Substitutions in a nanobody modelled against gamma-glutamylcyclotransferase

The target is gamma-glutamylcyclotransferase from Comamonadaceae.

Target sequence: MPHSAGPAGPTRHVFVYGTLRAGGRNDIARFSPAPEHVADASIAGTLYDLGSYPGAVLGGTARVVGEIYAITSALEAQLDLLEEVKPGDSGEYIKRELKVQAGAKELVCLVYEIHPKRIVGRPVIASGDWLTHMRSIS

Starting nanobody, numbered sequentially along the chain: EVQLVESGGGLVQPGGSLTLSCAASGFTVSDEVMAWYRQAPGKKRELVAGIFFEGSKKYMDSVKGRFTISRDNAKNSVYLQMNSLRAEDTAVYYCAALVDGGPIRLYWGQGTLVTVSS

A model of the two together, with the target as the first chain:
Amino acid sequence: MPHSAGPAGPTRHVFVYGTLRAGGRNDIARFSPAPEHVADASIAGTLYDLGSYPGAVLGGTARVVGEIYAITSALEAQLDLLEEVKPGDSGEYIKRELKVQAGAKELVCLVYEIHPKRIVGRPVIASGDWLTHMRSIS
Amino acid sequence: EVQLVESGGGLVQPGGSLTLSCAASGFTVSDEVMAWYRQAPGKKRELVAGIFFEGSKKYMDSVKGRFTISRDNAKNSVYLQMNSLRAEDTAVYYCAALVDGGPIRLYWGQGTLVTVSS
Repeated sequence: MPHSAGPAGPTRHVFVYGTLRAGGRNDIARFSPAPEHVADASIAGTLYDLGSYPGAVLGGTARVVGEIYAITSALEAQLDLLEEVKPGDSGEYIKRELKVQAGAKELVCLVYEIHPKRIVGRPVIASGDWLTHMRSIS
Repeated sequence: EVQLVESGGGLVQPGGSLTLSCAASGFTVSDEVMAWYRQAPGKKRELVAGIFFEGSKKYMDSVKGRFTISRDNAKNSVYLQMNSLRAEDTAVYYCAALVDGGPIRLYWGQGTLVTVSS
């Protein structure tokens, strides 16, 4: 489901699993306007090591570890730029909306899925957890 | 203070070419993510092209092979070379920068109008 509202749309939720996570290189809390942490969560998917950042392909039996944040439309625009212009060939990102279990409730979250072509020959991160992976190879 | 100043917009015939320029001040363009966006009337602002710290580039599908983003670090400027222009390329084009000045913040230029007349 594409979002149709412009940058000034209502508050959205995003599920982040990579460099934007708390303690990650691009920790989302470093952005202005700042997000609000909602929950730790996981989604069905396979996490791949793309070098300086990961990519998740949704679905299947594996889990991808991440965090849900409430974000303003201004912050969404910043994330759209960061996620859409990351290094790589054109067409490698698919902007998705996914229902994610957040504690006792379910939230519709933005998720940036890596295009399957981009993971050819890339290692799987078996834990599904980018931050744990990065600490293990520091 | 961060400033982005676009120039180079105008009226051009279909099939023609145009170069947009974005002069940046208050930060170094090679240190940050730089991008061009466009917005046609009644449409959502959309990413056209981006250039990363290491020089890698990304384009929306409809402009690949026609548009080229580049930067000139000596002039602290970013460019969008637009070739084989089509009526659907008509839009206000915006320079954008994601700048880490403590908090990370997205900055926008004022926009420059490109009109491709049929």

All structures and outcomes described here are predictions from a structural model, plausible but unconfirmed by experiment.

The first mutant, V33M in the binder's CDR1, is predicted to be harmful. Valine rests against target V85, whereas with methionine the model cannot place the binder reliably. The long, flexible side chain may fit this spot poorly, and the starting design remains the parent sequence.

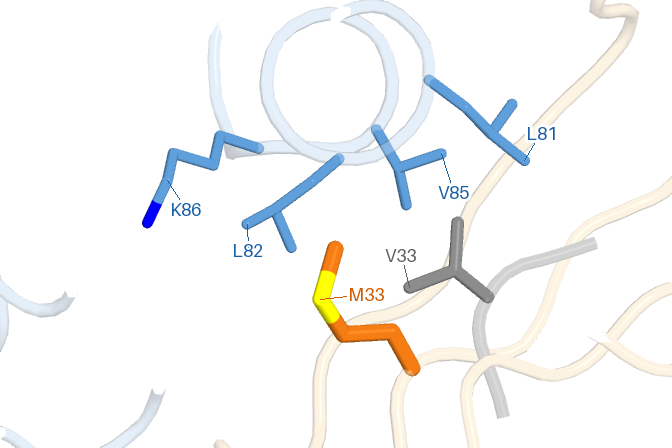
V33M beside target L81, L82, V85 and K86, with the old side chain in gray, the new one in orange and the target's residues in blue. Only one of the repeated predictions is pictured each time, with dashes for its possible hydrogen bonds; some don't hold up in repeat predictions, and the text doesn't count them.

For P103I + L106Y in CDR3, the predicted effect is strongly negative. In the parent sequence, P103 lies against target S32, and L106 against target A77 and Q78. The mutant has no dependable binding mode, and the effects of the two substitutions cannot be separated.

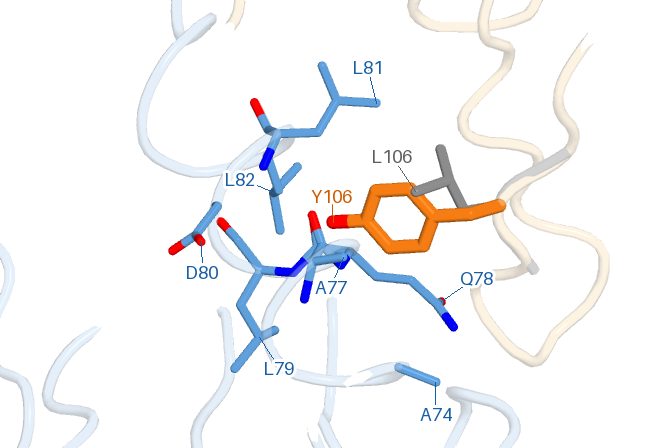
L106Y, laid onto the parent's pose, near target A77, Q78 and L81.

I104P is expected to hurt badly. The backbone of I104 forms hydrogen bonds with the backbones of target R30 and S32, and the residue also nestles against R30 and F31. Proline lacks an amide hydrogen and constrains the chain, so it probably breaks this pairing, and no well-defined complex emerges.

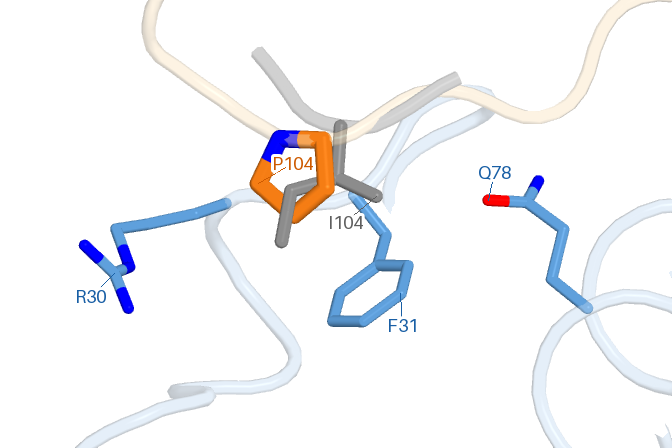
I104P with target R30, F31 and Q78.

With P103V, the modelled interface improves. Valine touches target S32 just as proline does, so the contacts do not explain the gain. One possibility is that a β-branched residue favors the extended backbone through which the neighboring I104 pairs with the target. P103V is carried into the parent sequence.

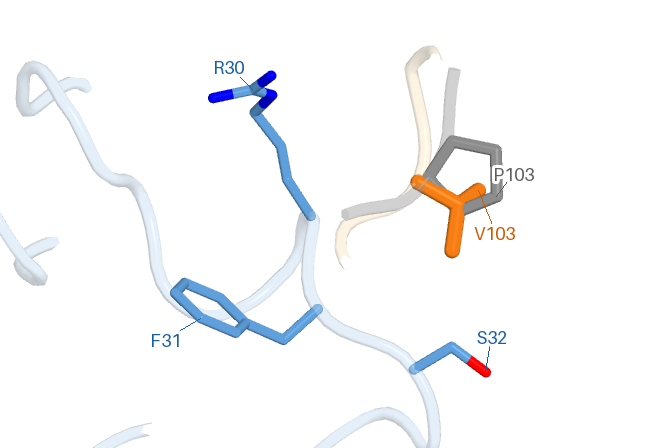
P103V next to target R30, F31 and S32.

R105T makes the nanobody less likely to bind, by the model. Arginine forms a hydrogen bond to target S32, while the shorter threonine only grazes S32 and Q78. Reduced reach or branching near the backbone may contribute, and R105 is retained.

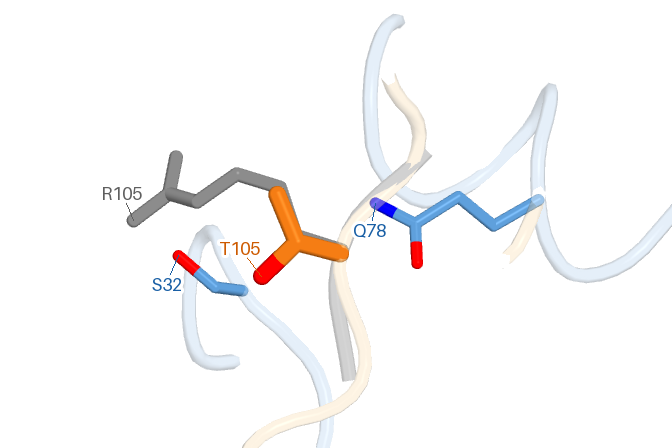
R105T with target S32 and Q78.

E54D, in CDR2, is predicted to be harmless but brings no advantage. Neither glutamate nor the shorter aspartate makes a lasting contact with the target in this setting, and the parent sequence is unchanged.

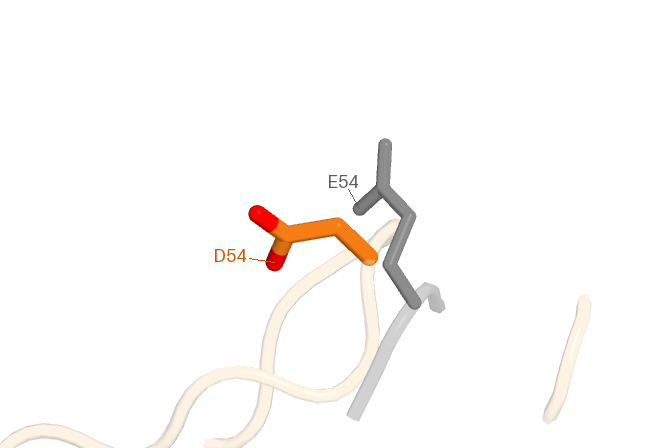
E54D, with the parent laid onto the mutant's pose and no target residue near enough to draw.

Under A35F + L98Y, the modelled interface deteriorates sharply. Binder A35 just reaches target L81, and L98 sits against the helical target residues Q78 and L82. With two aromatic rings in their place, the binder finds no convincing position, perhaps because one or both crowd the helix.

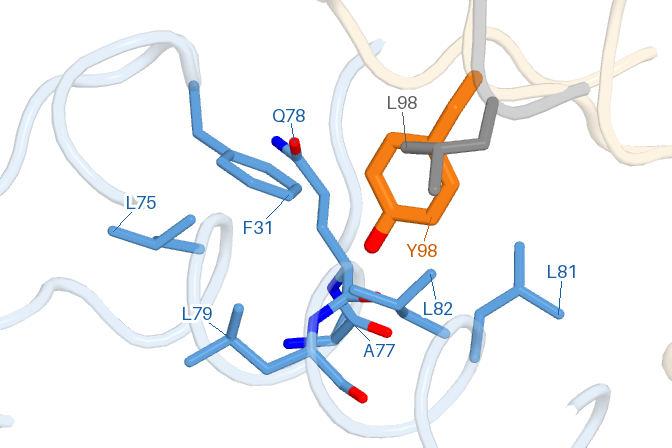
L98Y, laid onto the parent's pose, among target F31, Q78, L81 and L82.

G50M has a strongly negative predicted effect. This CDR2 glycine brushes target V85 despite having no side chain, which suggests little spare room. With methionine there, the model cannot settle on a complex.

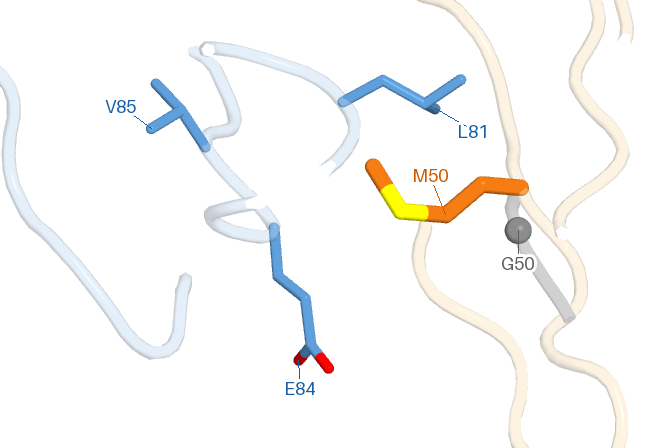
G50M near target L81, E84 and V85.

L98Y alone is predicted to be very harmful. Leucine's fit against target Q78 and L82 gives way to an uncertain placement of the whole binder, plausibly because tyrosine is too large and rigid. This substitution could account for the result of A35F + L98Y, leaving the effect of A35F unknown.

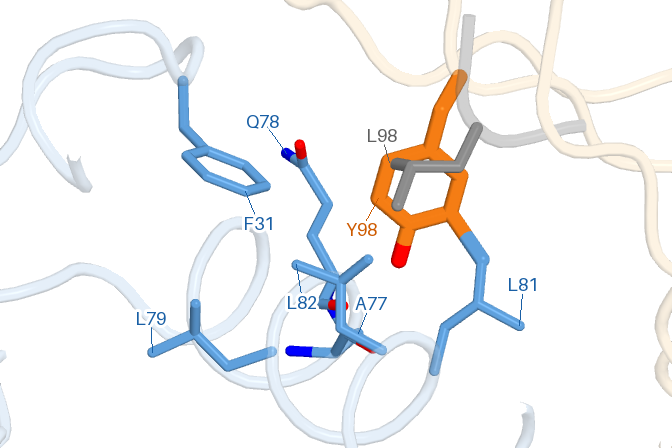
L98Y with target F31, Q78, L81 and L82.

F53L + K58D leaves the modelled interface about as good as before. Position 53 has no persistent target contact with either residue. K58 lies along target E84 and V85 and donates a hydrogen bond to the E84 backbone, whereas D58 forms a salt bridge with target K86. The binder shifts, and its V33 and F52 lose hold of target V85. Gains and losses may cancel, and neither substitution is kept.

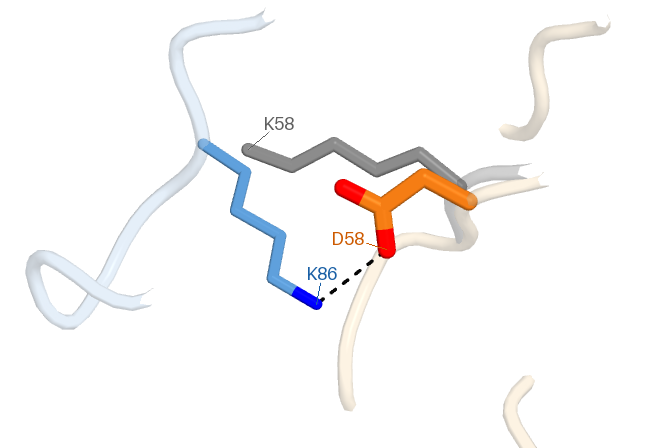
K58D and target K86, with the parent laid onto the mutant's pose.

I104P, now made alongside V103, is again expected to hurt severely. The parent's backbone pairing with target R30 and S32 is replaced by no reliable arrangement. Since the penalty appears with either proline or valine at 103, it probably arises at position 104 itself.

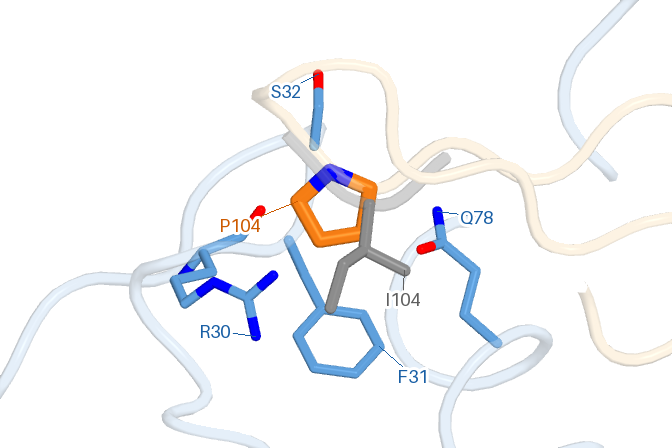
I104P, laid onto the parent's pose, with target R30, F31, S32 and Q78.

A35I + F52M is far less likely to bind, by the model. The parent's F52 ring covers target V85, K86 and P87, and A35 lightly meets target L81, but the mutant cannot be positioned with confidence. Added bulk at 35, the flexible methionine at 52, or both could be responsible.

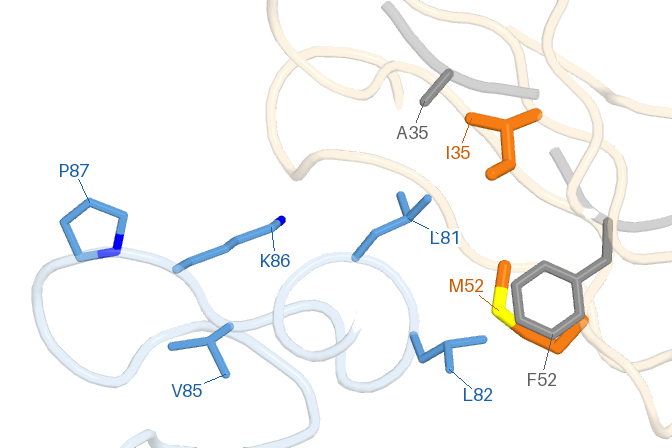
A35I + F52M beside target L81, L82, V85, K86 and P87.

The predicted effect of K58R is neutral. Arginine trades lysine's hydrogen bond to the target E84 backbone for a salt bridge with the same residue. As the binder moves, F52 meets target L81, F53 meets target L82, and the Y59 backbone bonds to target K86, while V33 and F52 leave target V85. This rearrangement offers no net gain, so K58 stays.

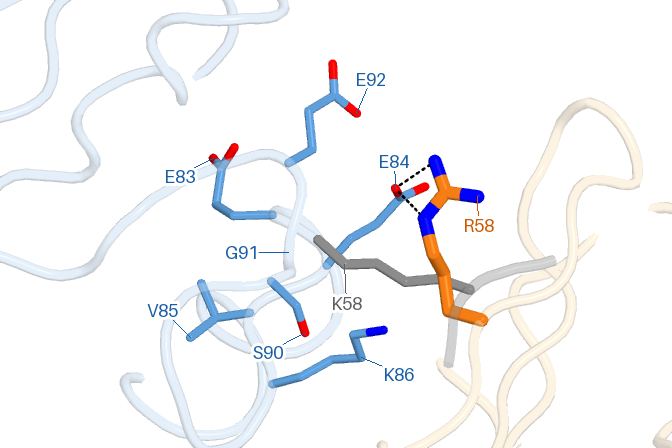
K58R near target E83, E84, V85 and K86.

R105Q is predicted to be harmless. Glutamine loses the hydrogen bond to target S32 and only skims S32 and Q78. The binder shifts, bringing F52 onto target L81, the Y59 backbone into a bond with target K86, and E54 close to the like charge of target E84. Meanwhile V33 and F52 part from target V85, and K58 no longer rests on E84. Threonine and glutamine both lose the S32 bond, so that loss alone does not explain the R105T penalty. The parent sequence keeps arginine.

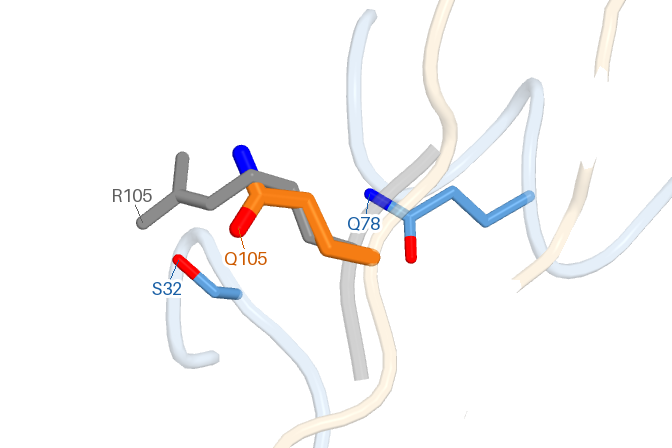
R105Q with target S32 and Q78.

With F52N + E54D, the modelled interface improves greatly. Where phenylalanine simply leans on target V85, K86 and P87, asparagine forms a hydrogen bond to the V85 backbone while still touching P87. Position 54, previously unengaged, now meets P87 and bonds to the backbone of target G88. Binder F53 also gains contact with P87, and S56 a hydrogen bond to the G88 backbone.

Short polar side chains seem to suit this target loop, whose backbone groups are available as partners. Because E54D alone is neutral, F52N appears necessary, perhaps by letting CDR2 approach more closely, though it may not be sufficient. Both substitutions enter the parent sequence.

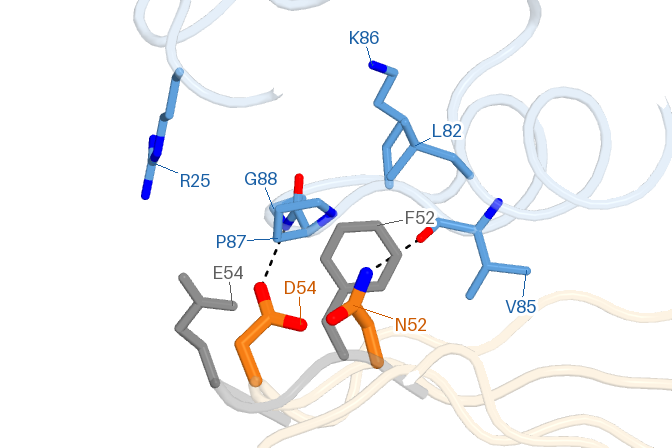
F52N + E54D with target V85, K86, P87 and G88.

V33L is expected to help. In the current parent, valine contacts target L81 and V85, and leucine keeps both partners, perhaps filling the hydrophobic space more fully. Nearby, binder S56 gains contact with target P87 as N52 loses it. The contrast with V33M may reflect leucine's branched shape, although the parents also differ. V33L is carried forward.

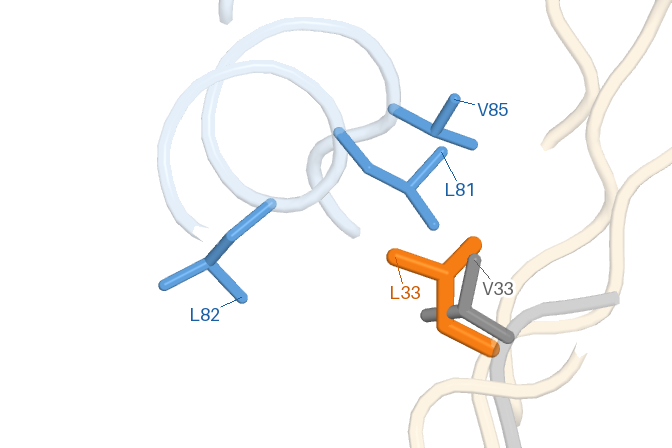
V33L beside target L81, L82 and V85.

D54M has a strongly negative predicted effect. Methionine keeps neither aspartate's contact with target P87 nor its hydrogen bond to the G88 backbone, and binder S56 also slips off P87. This suggests that the short polar residue matters once CDR2 engages the loop, and D54 is retained.

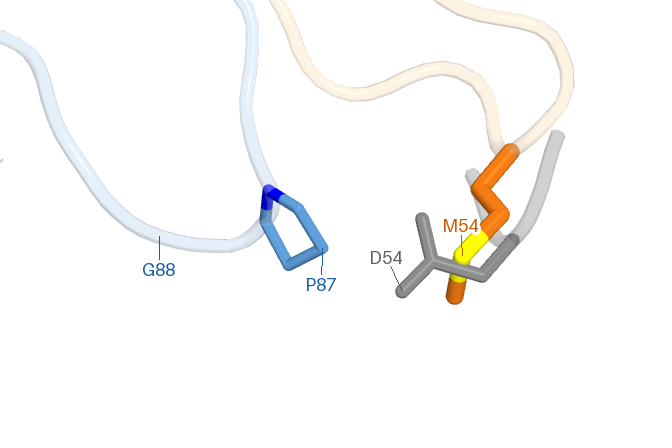
D54M with target P87 and G88.

The best design of the series carries V33L + F52N + E54D + P103V. Its interface is modelled with confidence, and it is predicted to be far more likely to bind than the starting nanobody.

Final sequence: EVQLVESGGGLVQPGGSLTLSCAASGFTVSDELMAWYRQAPGKKRELVAGINFDGSKKYMDSVKGRFTISRDNAKNSVYLQMNSLRAEDTAVYYCAALVDGGVIRLYWGQGTLVTVSS

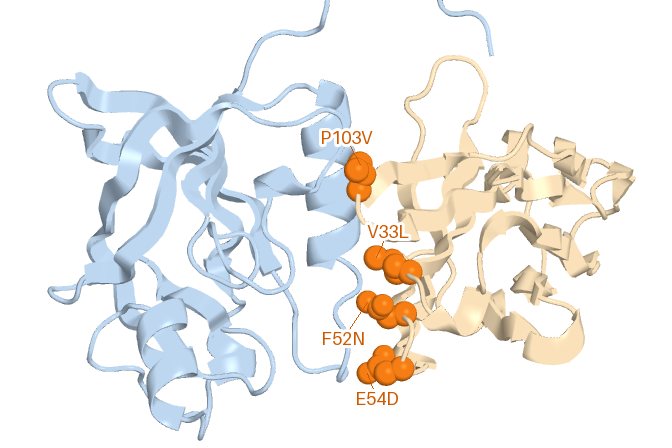
The whole final complex, with the target in pale blue, the binder in pale orange and the side chains that differ from the start as orange spheres.

The predictions favor a binder that engages three parts of this target. Along target R30 to S32, they favor CDR3 backbone pairing through I104, with valine at 103, a salt bridge from D100 to R30, and arginine or glutamine over threonine at 105. Across target Q78, L81, L82 and V85, they favor aliphatic side chains of moderate size, notably leucines at binder positions 33 and 98, accompanied by A35, L47 and L106. At the target loop from V85 to G88, they favor short polar residues that bond to its backbone, namely binder N52, D54 and S56, with F53 against target P87. Binder position 58 appears more tolerant, at least in the parent where it is varied.

The model disfavors proline at 104, tyrosine at 98 and methionine at 33, 50 or 54. Larger residues at 35 and 106 also warrant caution, although the evidence against them comes only from double mutants.